# Substitutions in a minibinder for Peroxin-7

The target is Peroxin-7 from flowering plants (Mesangiospermae), or possibly one domain of it.

Target sequence: MPVFKTPFNGYAVQFSPFYERRLAVATAQNFGILGNGRLHVLDLSPSPASPIAEVASYDTADGVYDVSWSESRDSLLAAAVADGSVRLYDAALPPPPTPSAPSSSTPARSTPSTTTPSAATPSSPPPGTTPSSSGPPTAPPASEPSANTPTAVWDVREPGSTMIIAGHDFEILSCDWNKYDDCILATASVDKSIKVWDVRNYRVPVAVMNGHSYAVRKVKFSPHRGSLIASCSYDMTVCLWDYMVEDALVGRYDHHTEFAVGVDMSVLVEGLLASTGWDELVYVWQHGTDPRAP

Starting binder sequence: GQKLLEEIKKEIKKLIAQMAKSDENKEKVVADVKKFAYEGFSVEIFRNIVEAAQEVLKTATRQEKILLKFLLALLTEPMRAVIRKENQ

Predicted complex (target, then binder):
Amino acid sequence: MPVFKTPFNGYAVQFSPFYERRLAVATAQNFGILGNGRLHVLDLSPSPASPIAEVASYDTADGVYDVSWSESRDSLLAAAVADGSVRLYDAALPPPPTPSAPSSSTPARSTPSTTTPSAATPSSPPPGTTPSSSGPPTAPPASEPSANTPTAVWDVREPGSTMIIAGHDFEILSCDWNKYDDCILATASVDKSIKVWDVRNYRVPVAVMNGHSYAVRKVKFSPHRGSLIASCSYDMTVCLWDYMVEDALVGRYDHHTEFAVGVDMSVLVEGLLASTGWDELVYVWQHGTDPRAP
Amino acid sequence: GQKLLEEIKKEIKKLIAQMAKSDENKEKVVADVKKFAYEGFSVEIFRNIVEAAQEVLKTATRQEKILLKFLLALLTEPMRAVIRKENQ
């Protein structure tokens, strides 16, 4: 299985929407709490000696906890940094010098984009609840009531509306919109479950997927099959689910030796997965291969 | 300094031991840690927590490592909130 070692803990991974063999990985020192970050641009190679090669890297004074490729500019990346900035990098340009402290470099190449649709999230307004690795969670106290922290969700068909989904027993760490039905949303939680919601009937989940033995850190819908969801968990596994099937678990991958924190599915190569985690490893593999097939 | 680091290491070991006893204790520790972190941890306290945790991990059992790393994962969002405040 192709693997790449990062110097820091892995936090997020995303395949390029333009180049089949390219992905970006966000990393942070010291478990993502304090220290430097690094954004890596990797290329998959047919070379058996180096199946994954680094083509660029960018250092930051604070951890990098999310990354998104532009869908309009083939080498443009947005990185979410722990200091609250969004930094834009062009992977076709030479990397800048070693990063300064955030105050000394603040306006140059890391100015947060106010054009939200091209930065990291879908064109619709983001869900009212911040995903696990981003945004300040200032609303809920540490000792939350027995009622779960609901996810506030914009109904993109009725702008200006706000609704609240009573989602999970514990904190939601990740959410993702279905790529084929803009009313379908997945949520992943500390309660070890993944739930799928139709915002048109938001009081009851469409599906509940159990199987992770610790908090579910990230969830992503497949860009190729609208019923498929990939997840990664603090149980050190990546799982693949079909939420429309009663026995929803399609695959379980246990190659990580620490928390699995980032997962993505390639938009260009169906069945190609990547994951990263606190073991400082990036894995890339093809799912859906029948073990009895050649 | 060093006295604060030793006090934090002692508290980390205490919290890990509590979490190991039961799922109920684990849930209580999670709630308390998040509450205290959001209410008053400084960047200096977070730095000392990371340093103390790295030292505790050197001698931790497999179960203690998992529990400590889960505890550390709870601190990332509060730490980002502190960094954002200081940048404002």

Every structure and binding verdict here is a computed prediction, not a measurement.

## Mutant 1: M79A

Binder M79, on helix 4, rests against target loop residues I33 and L34. Does M79A leave predicted binding unchanged?

No, predicted binding goes up, and M79A is carried forward. A79 touches only target I33, and the binder shifts. Its I83 reaches target L34, its R47 leaves that residue, and its Q54 loses a hydrogen bond to target N30. The smaller side chain may let the helix settle more comfortably against the loop.

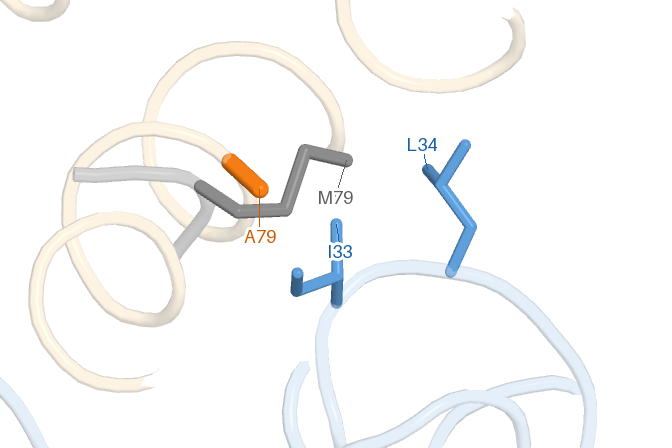
M79A beside target I33 and L34, with the old side chain gray, the new one orange and target residues blue. The close-ups each come from a single predicted structure, whose polar contacts are dashed; a bond that most other predictions lack is treated as absent in the text.

## Mutant 2: R62K

Binder R62, on helix 4, has no lasting contact with the target. Which is predicted to bind more tightly, R62K or the best design so far?

Neither; they look equivalent, so R62 stays. Although the binder shifts, K62 also finds no steady partner. Exchanging positive side chains outside the contact surface probably matters little.

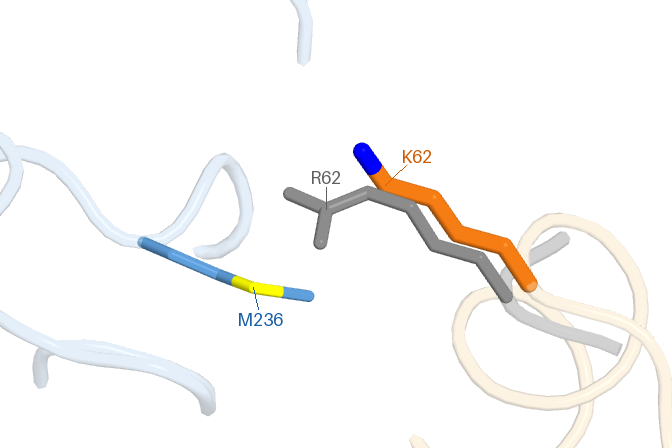
R62K, shown with target M236.

## Mutant 3: E77W

Binder E77, on helix 4, makes no consistent target contact. What verdict would you give E77W?

Unfavorable; predicted binding falls sharply, and E77 stays. The mutant cannot be placed reliably on the target, so no contacts explain the loss. One possibility is that tryptophan is too bulky for the helix to seat properly.

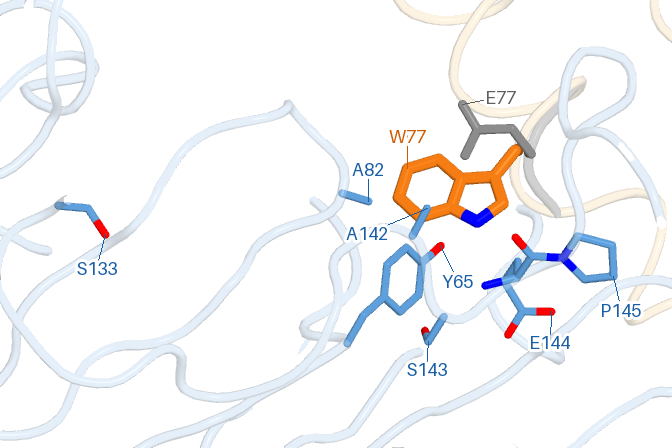
E77W, shown with target Y65, A82, S133 and A142 through P145.

## Mutant 4: L72F

Binder L72, on helix 4, nestles against target F31, I33 and W278. Does L72F leave predicted binding unchanged?

No, it drops steeply, and L72 is retained. The modeled complex is too uncertain to reveal new contacts. Phenylalanine is also hydrophobic, but its rigid ring may fit poorly where branched leucine sits.

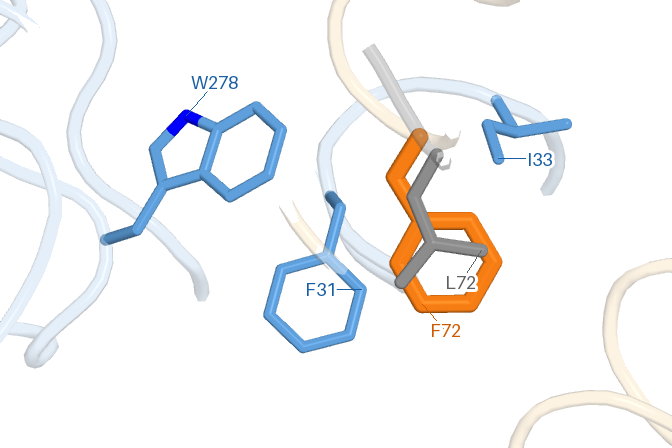
L72F, shown with target F31, I33 and W278.

## Mutant 5: L74F

Binder L74, on helix 4, has no steady partner on the target. Which is predicted to bind more tightly, L74F or the best design so far?

The mutant, by a wide margin, so L74F joins M79A. F74 reaches target V190, and the binder shifts. Its D23 forms a salt bridge with target K192, and its Q54 regains the hydrogen bond to target N30. Binder K69 and L72 lose their packing against target E258 and W278, respectively. The ring probably covers nonpolar surface that leucine cannot reach, and the repositioning may help too.

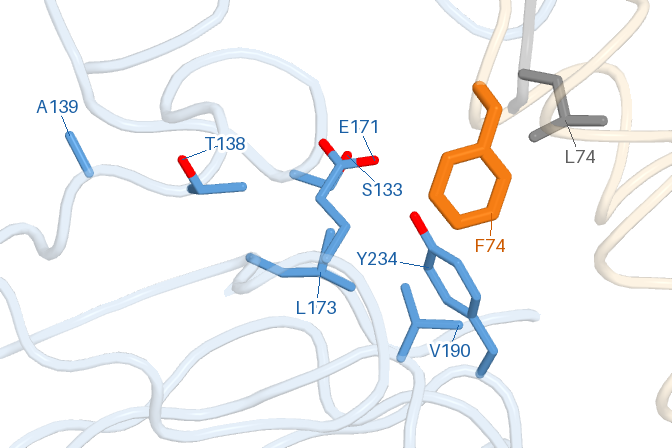
L74F, shown with target residues including E171, L173, V190 and Y234.

## Mutant 6: F70Y

Binder F70, on helix 4, lies against target V190 and Y234. How would you judge F70Y?

Favorable; predicted binding rises, and the best design so far becomes F70Y/L74F/M79A. Y70 keeps target Y234 and trades V190 for Y214. A ring with a polar tip may suit these target tyrosines, although no hydrogen bond appears to account for the gain.

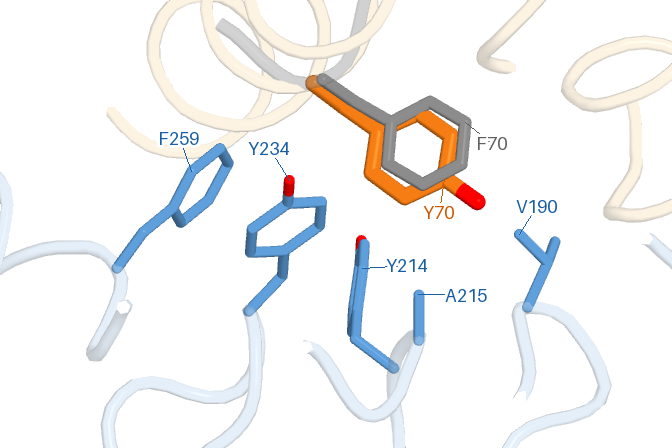
F70Y, shown with target V190, Y214, A215, Y234 and F259.

## Mutant 7: L72Y

Binder L72 now touches target F31 and I33. Does L72Y leave predicted binding unchanged?

No, it falls a long way, so L72 stays. Y72 keeps both partners and adds target W278. However, binder L57 loses target F31, and binder R47 replaces F46 against target L34. Together with L72F, this suggests that an aromatic ring here crowds the target loop and disturbs its fit against helix 3.

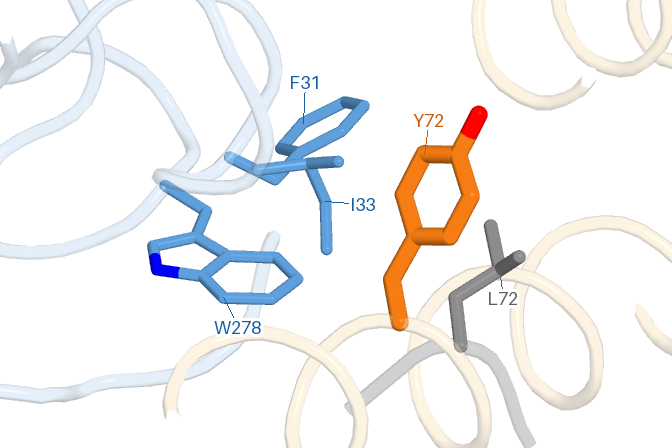
L72Y, shown with target F31, I33 and W278.

## Mutant 8: K69L

Binder K69, on helix 4, runs alongside target F31, E258, F259 and W278 and forms a salt bridge with E258. Which is predicted to bind more tightly, K69L or the best design so far?

The best design so far, by a large margin, so K69 stays. L69 touches the same residues but cannot form the salt bridge. Binder Q54 also loses its hydrogen bond to target N30, and binder R84 leaves target G84. Lysine probably suits this site because its carbon chain meets the aromatic rings while its charged tip pairs with the acid.

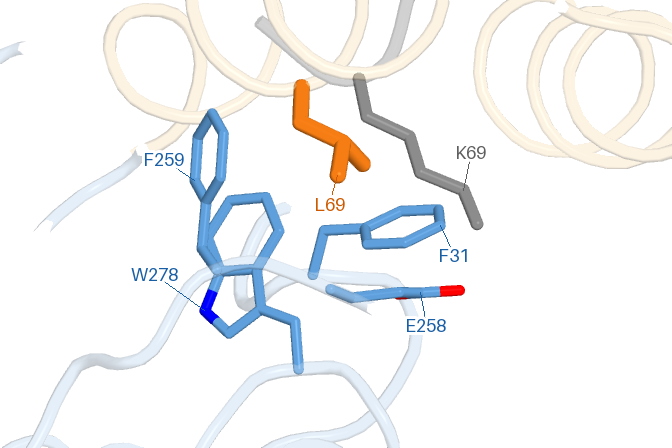
K69L, shown with target F31, E258, F259 and W278.

## Mutant 9: T76N

Binder T76, on helix 4, sits against target loop residue G32. What verdict would you give T76N?

Neutral; predicted binding is about level, and T76 stays. N76 keeps the contact with target G32, leans on target Y11, and hydrogen-bonds to both Y11 and the backbone of target F31. These bonds may only repay the cost of removing water from the polar groups.

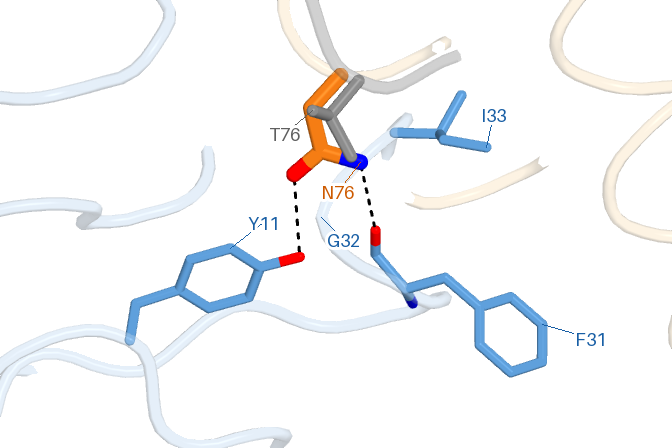
T76N, shown with target Y11, F31, G32 and I33.

## Mutant 10: R80G

Binder R80, on helix 4, lies across target Y65 and A82. Does R80G leave predicted binding unchanged?

No, it goes down, and R80 is kept. G80 only grazes target A82, although binder R84 gains a hydrogen bond to that residue's backbone. Lost packing is a likely cause, and glycine's flexibility may also weaken the helix.

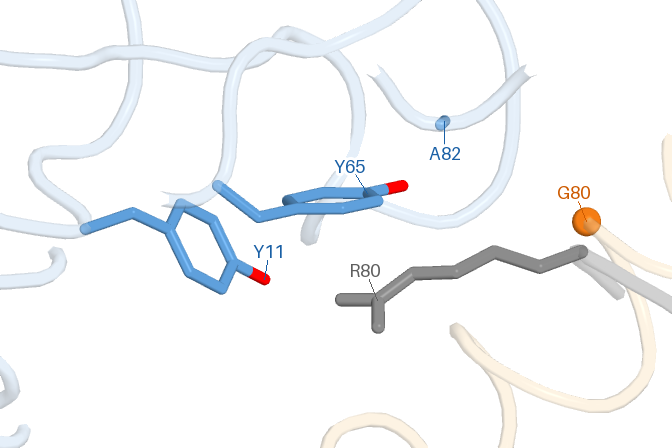
R80G, shown with target Y11, Y65 and A82.

## Mutant 11: T76E

Binder T76 touches target G32, and T76E puts a negative charge there. Which is predicted to bind more tightly, this mutant or the best design so far?

Neither has a clear edge, so T76 remains. E76 contacts target G32 and Y11, with a hydrogen bond to Y11, while binder V50 gains target F31. The cost of partly burying a charge may cancel these gains.

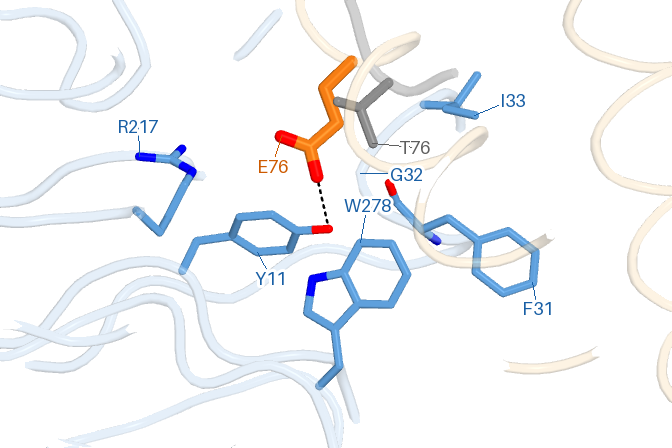
T76E, shown with target Y11, F31, G32, I33, R217 and W278.

## Mutant 12: V43F

Binder V43, on helix 3, meets target L34. How would you rate V43F?

Neutral; modeled binding hardly moves, and V43 stays. F43 still touches only target L34, so the extra bulk seems to be accommodated without finding more useful surface.

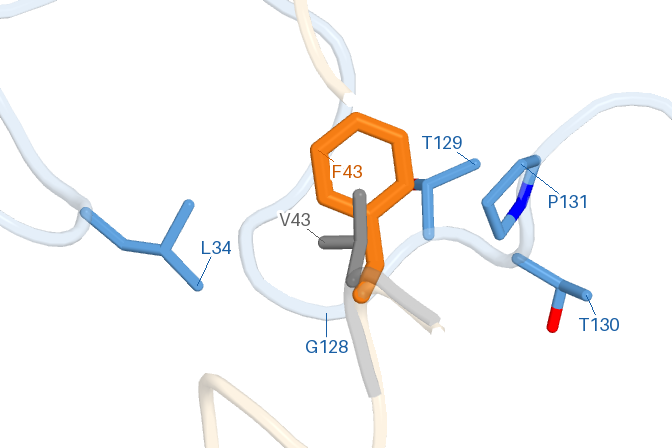
V43F, with the old binder overlaid on the new pose, shown with target L34 and G128 through P131.

## Mutant 13: L57F

Binder L57, on helix 3, rests on target F31. Does L57F leave predicted binding unchanged?

No, it declines, and L57 is retained. F57 has the same partner, so the contacts do not explain the difference. Leucine may simply fit the target's ring better than another ring does.

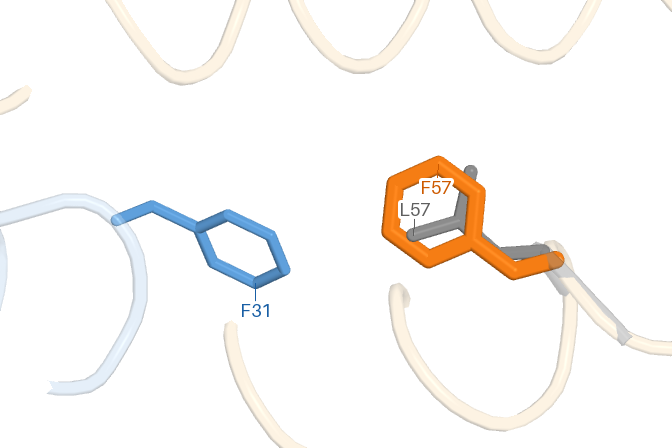
L57F beside target F31, with the old binder overlaid on the new pose.

## Mutant 14: Y70E

Binder Y70 lies against target Y214 and Y234. Which is predicted to bind more tightly, Y70E or the best design so far?

The best design so far is well ahead, and Y70 stays. E70 touches target Y234 and F259 but loses Y214, and binder F74 loses its own contact with target Y234. Both phenylalanine and tyrosine fare better here, suggesting that this aromatic patch prefers a ring to a carboxylate.

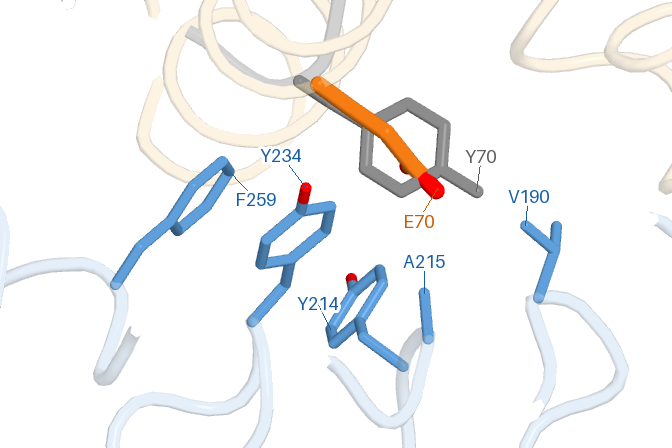
Y70E, shown with target V190, Y214, A215, Y234 and F259.

## Mutant 15: A73S

Binder A73, on helix 4, tucks against target Y234 and W278. What verdict would you give A73S?

Unfavorable; predicted binding weakens, so A73 stays. S73 keeps both contacts and adds a hydrogen bond to target Y234. That bond may not repay the cost of burying a hydroxyl, and serine also favors a helix less than alanine does.

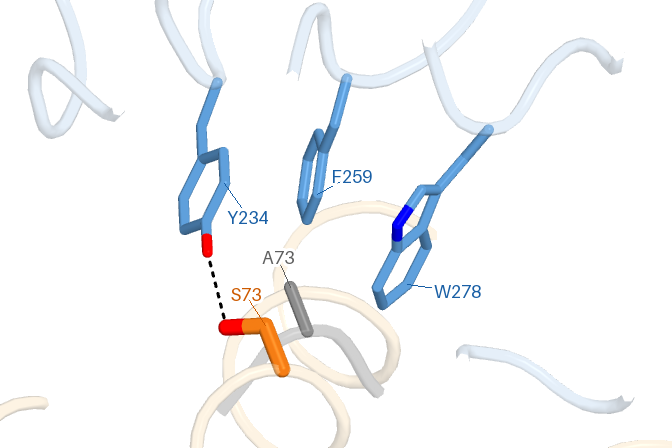
A73S, shown with target Y234, F259 and W278.

## Mutant 16: T76Q

Binder T76 contacts target G32, and T76Q replaces it with a longer, neutral side chain. Does predicted binding stay unchanged?

Yes, more or less, and T76 is kept. Q76 touches target Y11 and G32 and hydrogen-bonds to the backbone of target F31, which binder V50 now also reaches. As with asparagine and glutamate, new polar contacts probably just replace those made with water.

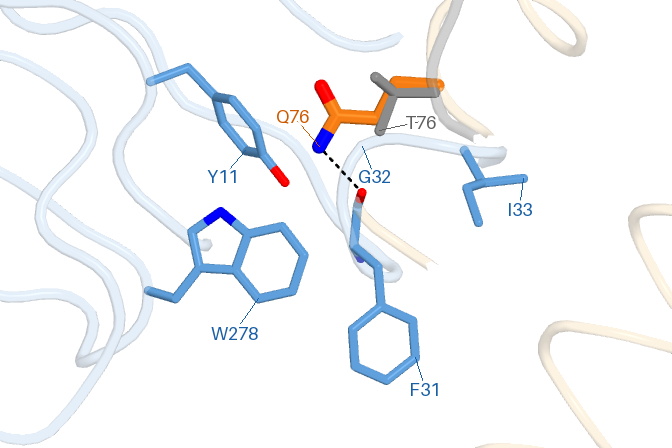
T76Q, shown with target Y11, F31, G32, I33 and W278.

## Mutant 17: R84Q

Binder R84, on helix 4, leans on target D83 and G84. Which is predicted to bind more tightly, R84Q or the best design so far?

Neither; they come out about even, and R84 stays. Q84 keeps both contacts and adds a hydrogen bond to the backbone of target A82. The positive charge may be dispensable, or the new bond may offset its loss.

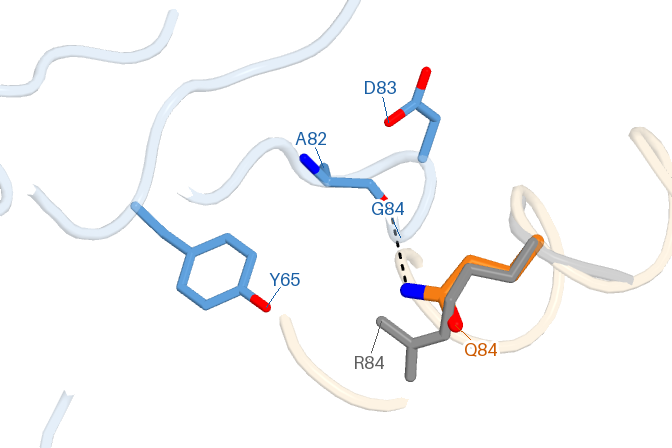
R84Q, shown with target Y65, A82, D83 and G84.

## The best design overall

F70Y/L74F/M79A is the best design of the series. It is predicted to bind far better than the starting design, and its interface is modeled with confidence.

Final binder sequence: GQKLLEEIKKEIKKLIAQMAKSDENKEKVVADVKKFAYEGFSVEIFRNIVEAAQEVLKTATRQEKILLKYLLAFLTEPARAVIRKENQ

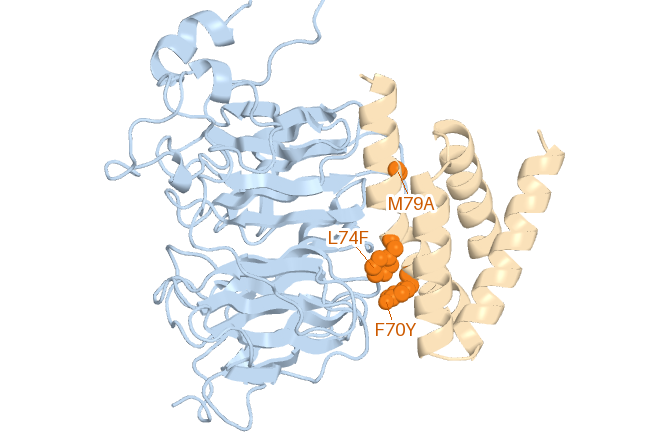
The whole final complex, with the target pale blue, the binder pale orange and the side chains changed by F70Y/L74F/M79A as orange spheres.

## What this target wants from a binder

The predictions favor an interface carried mainly by binder helix 4, with helix 3 helping to hold the target loop from N30 to L34. Helix 2 adds salt bridges from binder D23 and K34 to target K192 and E171, respectively, though no mutant tests them.

Around the target's aromatic patch of Y214, Y234, F259 and W278, the favored binder has lysine at 69 to pair with target E258, a ring at 70 (preferably tyrosine) and a small, nonpolar alanine at 73. Phenylalanine at binder position 74 extends this surface to target V190.

Against target F31, I33 and L34, the predictions prefer aliphatic binder side chains: leucine at 57 and 72, and alanine over methionine at 79. Farther along, they favor keeping the long side chain of binder R80 across target Y65 and A82. Binder positions 43, 62, 76 and 84 tolerate the substitutions tried, with no clear predicted gain.

The predictions weigh most heavily against binders with an aromatic ring at 72, tryptophan at 77, leucine at 69 or glutamate at 70. They also disfavor phenylalanine at 57, serine at 73 and glycine at 80. Overall, they appear to reward side chains of fitting size and charge more than extra hydrogen bonds.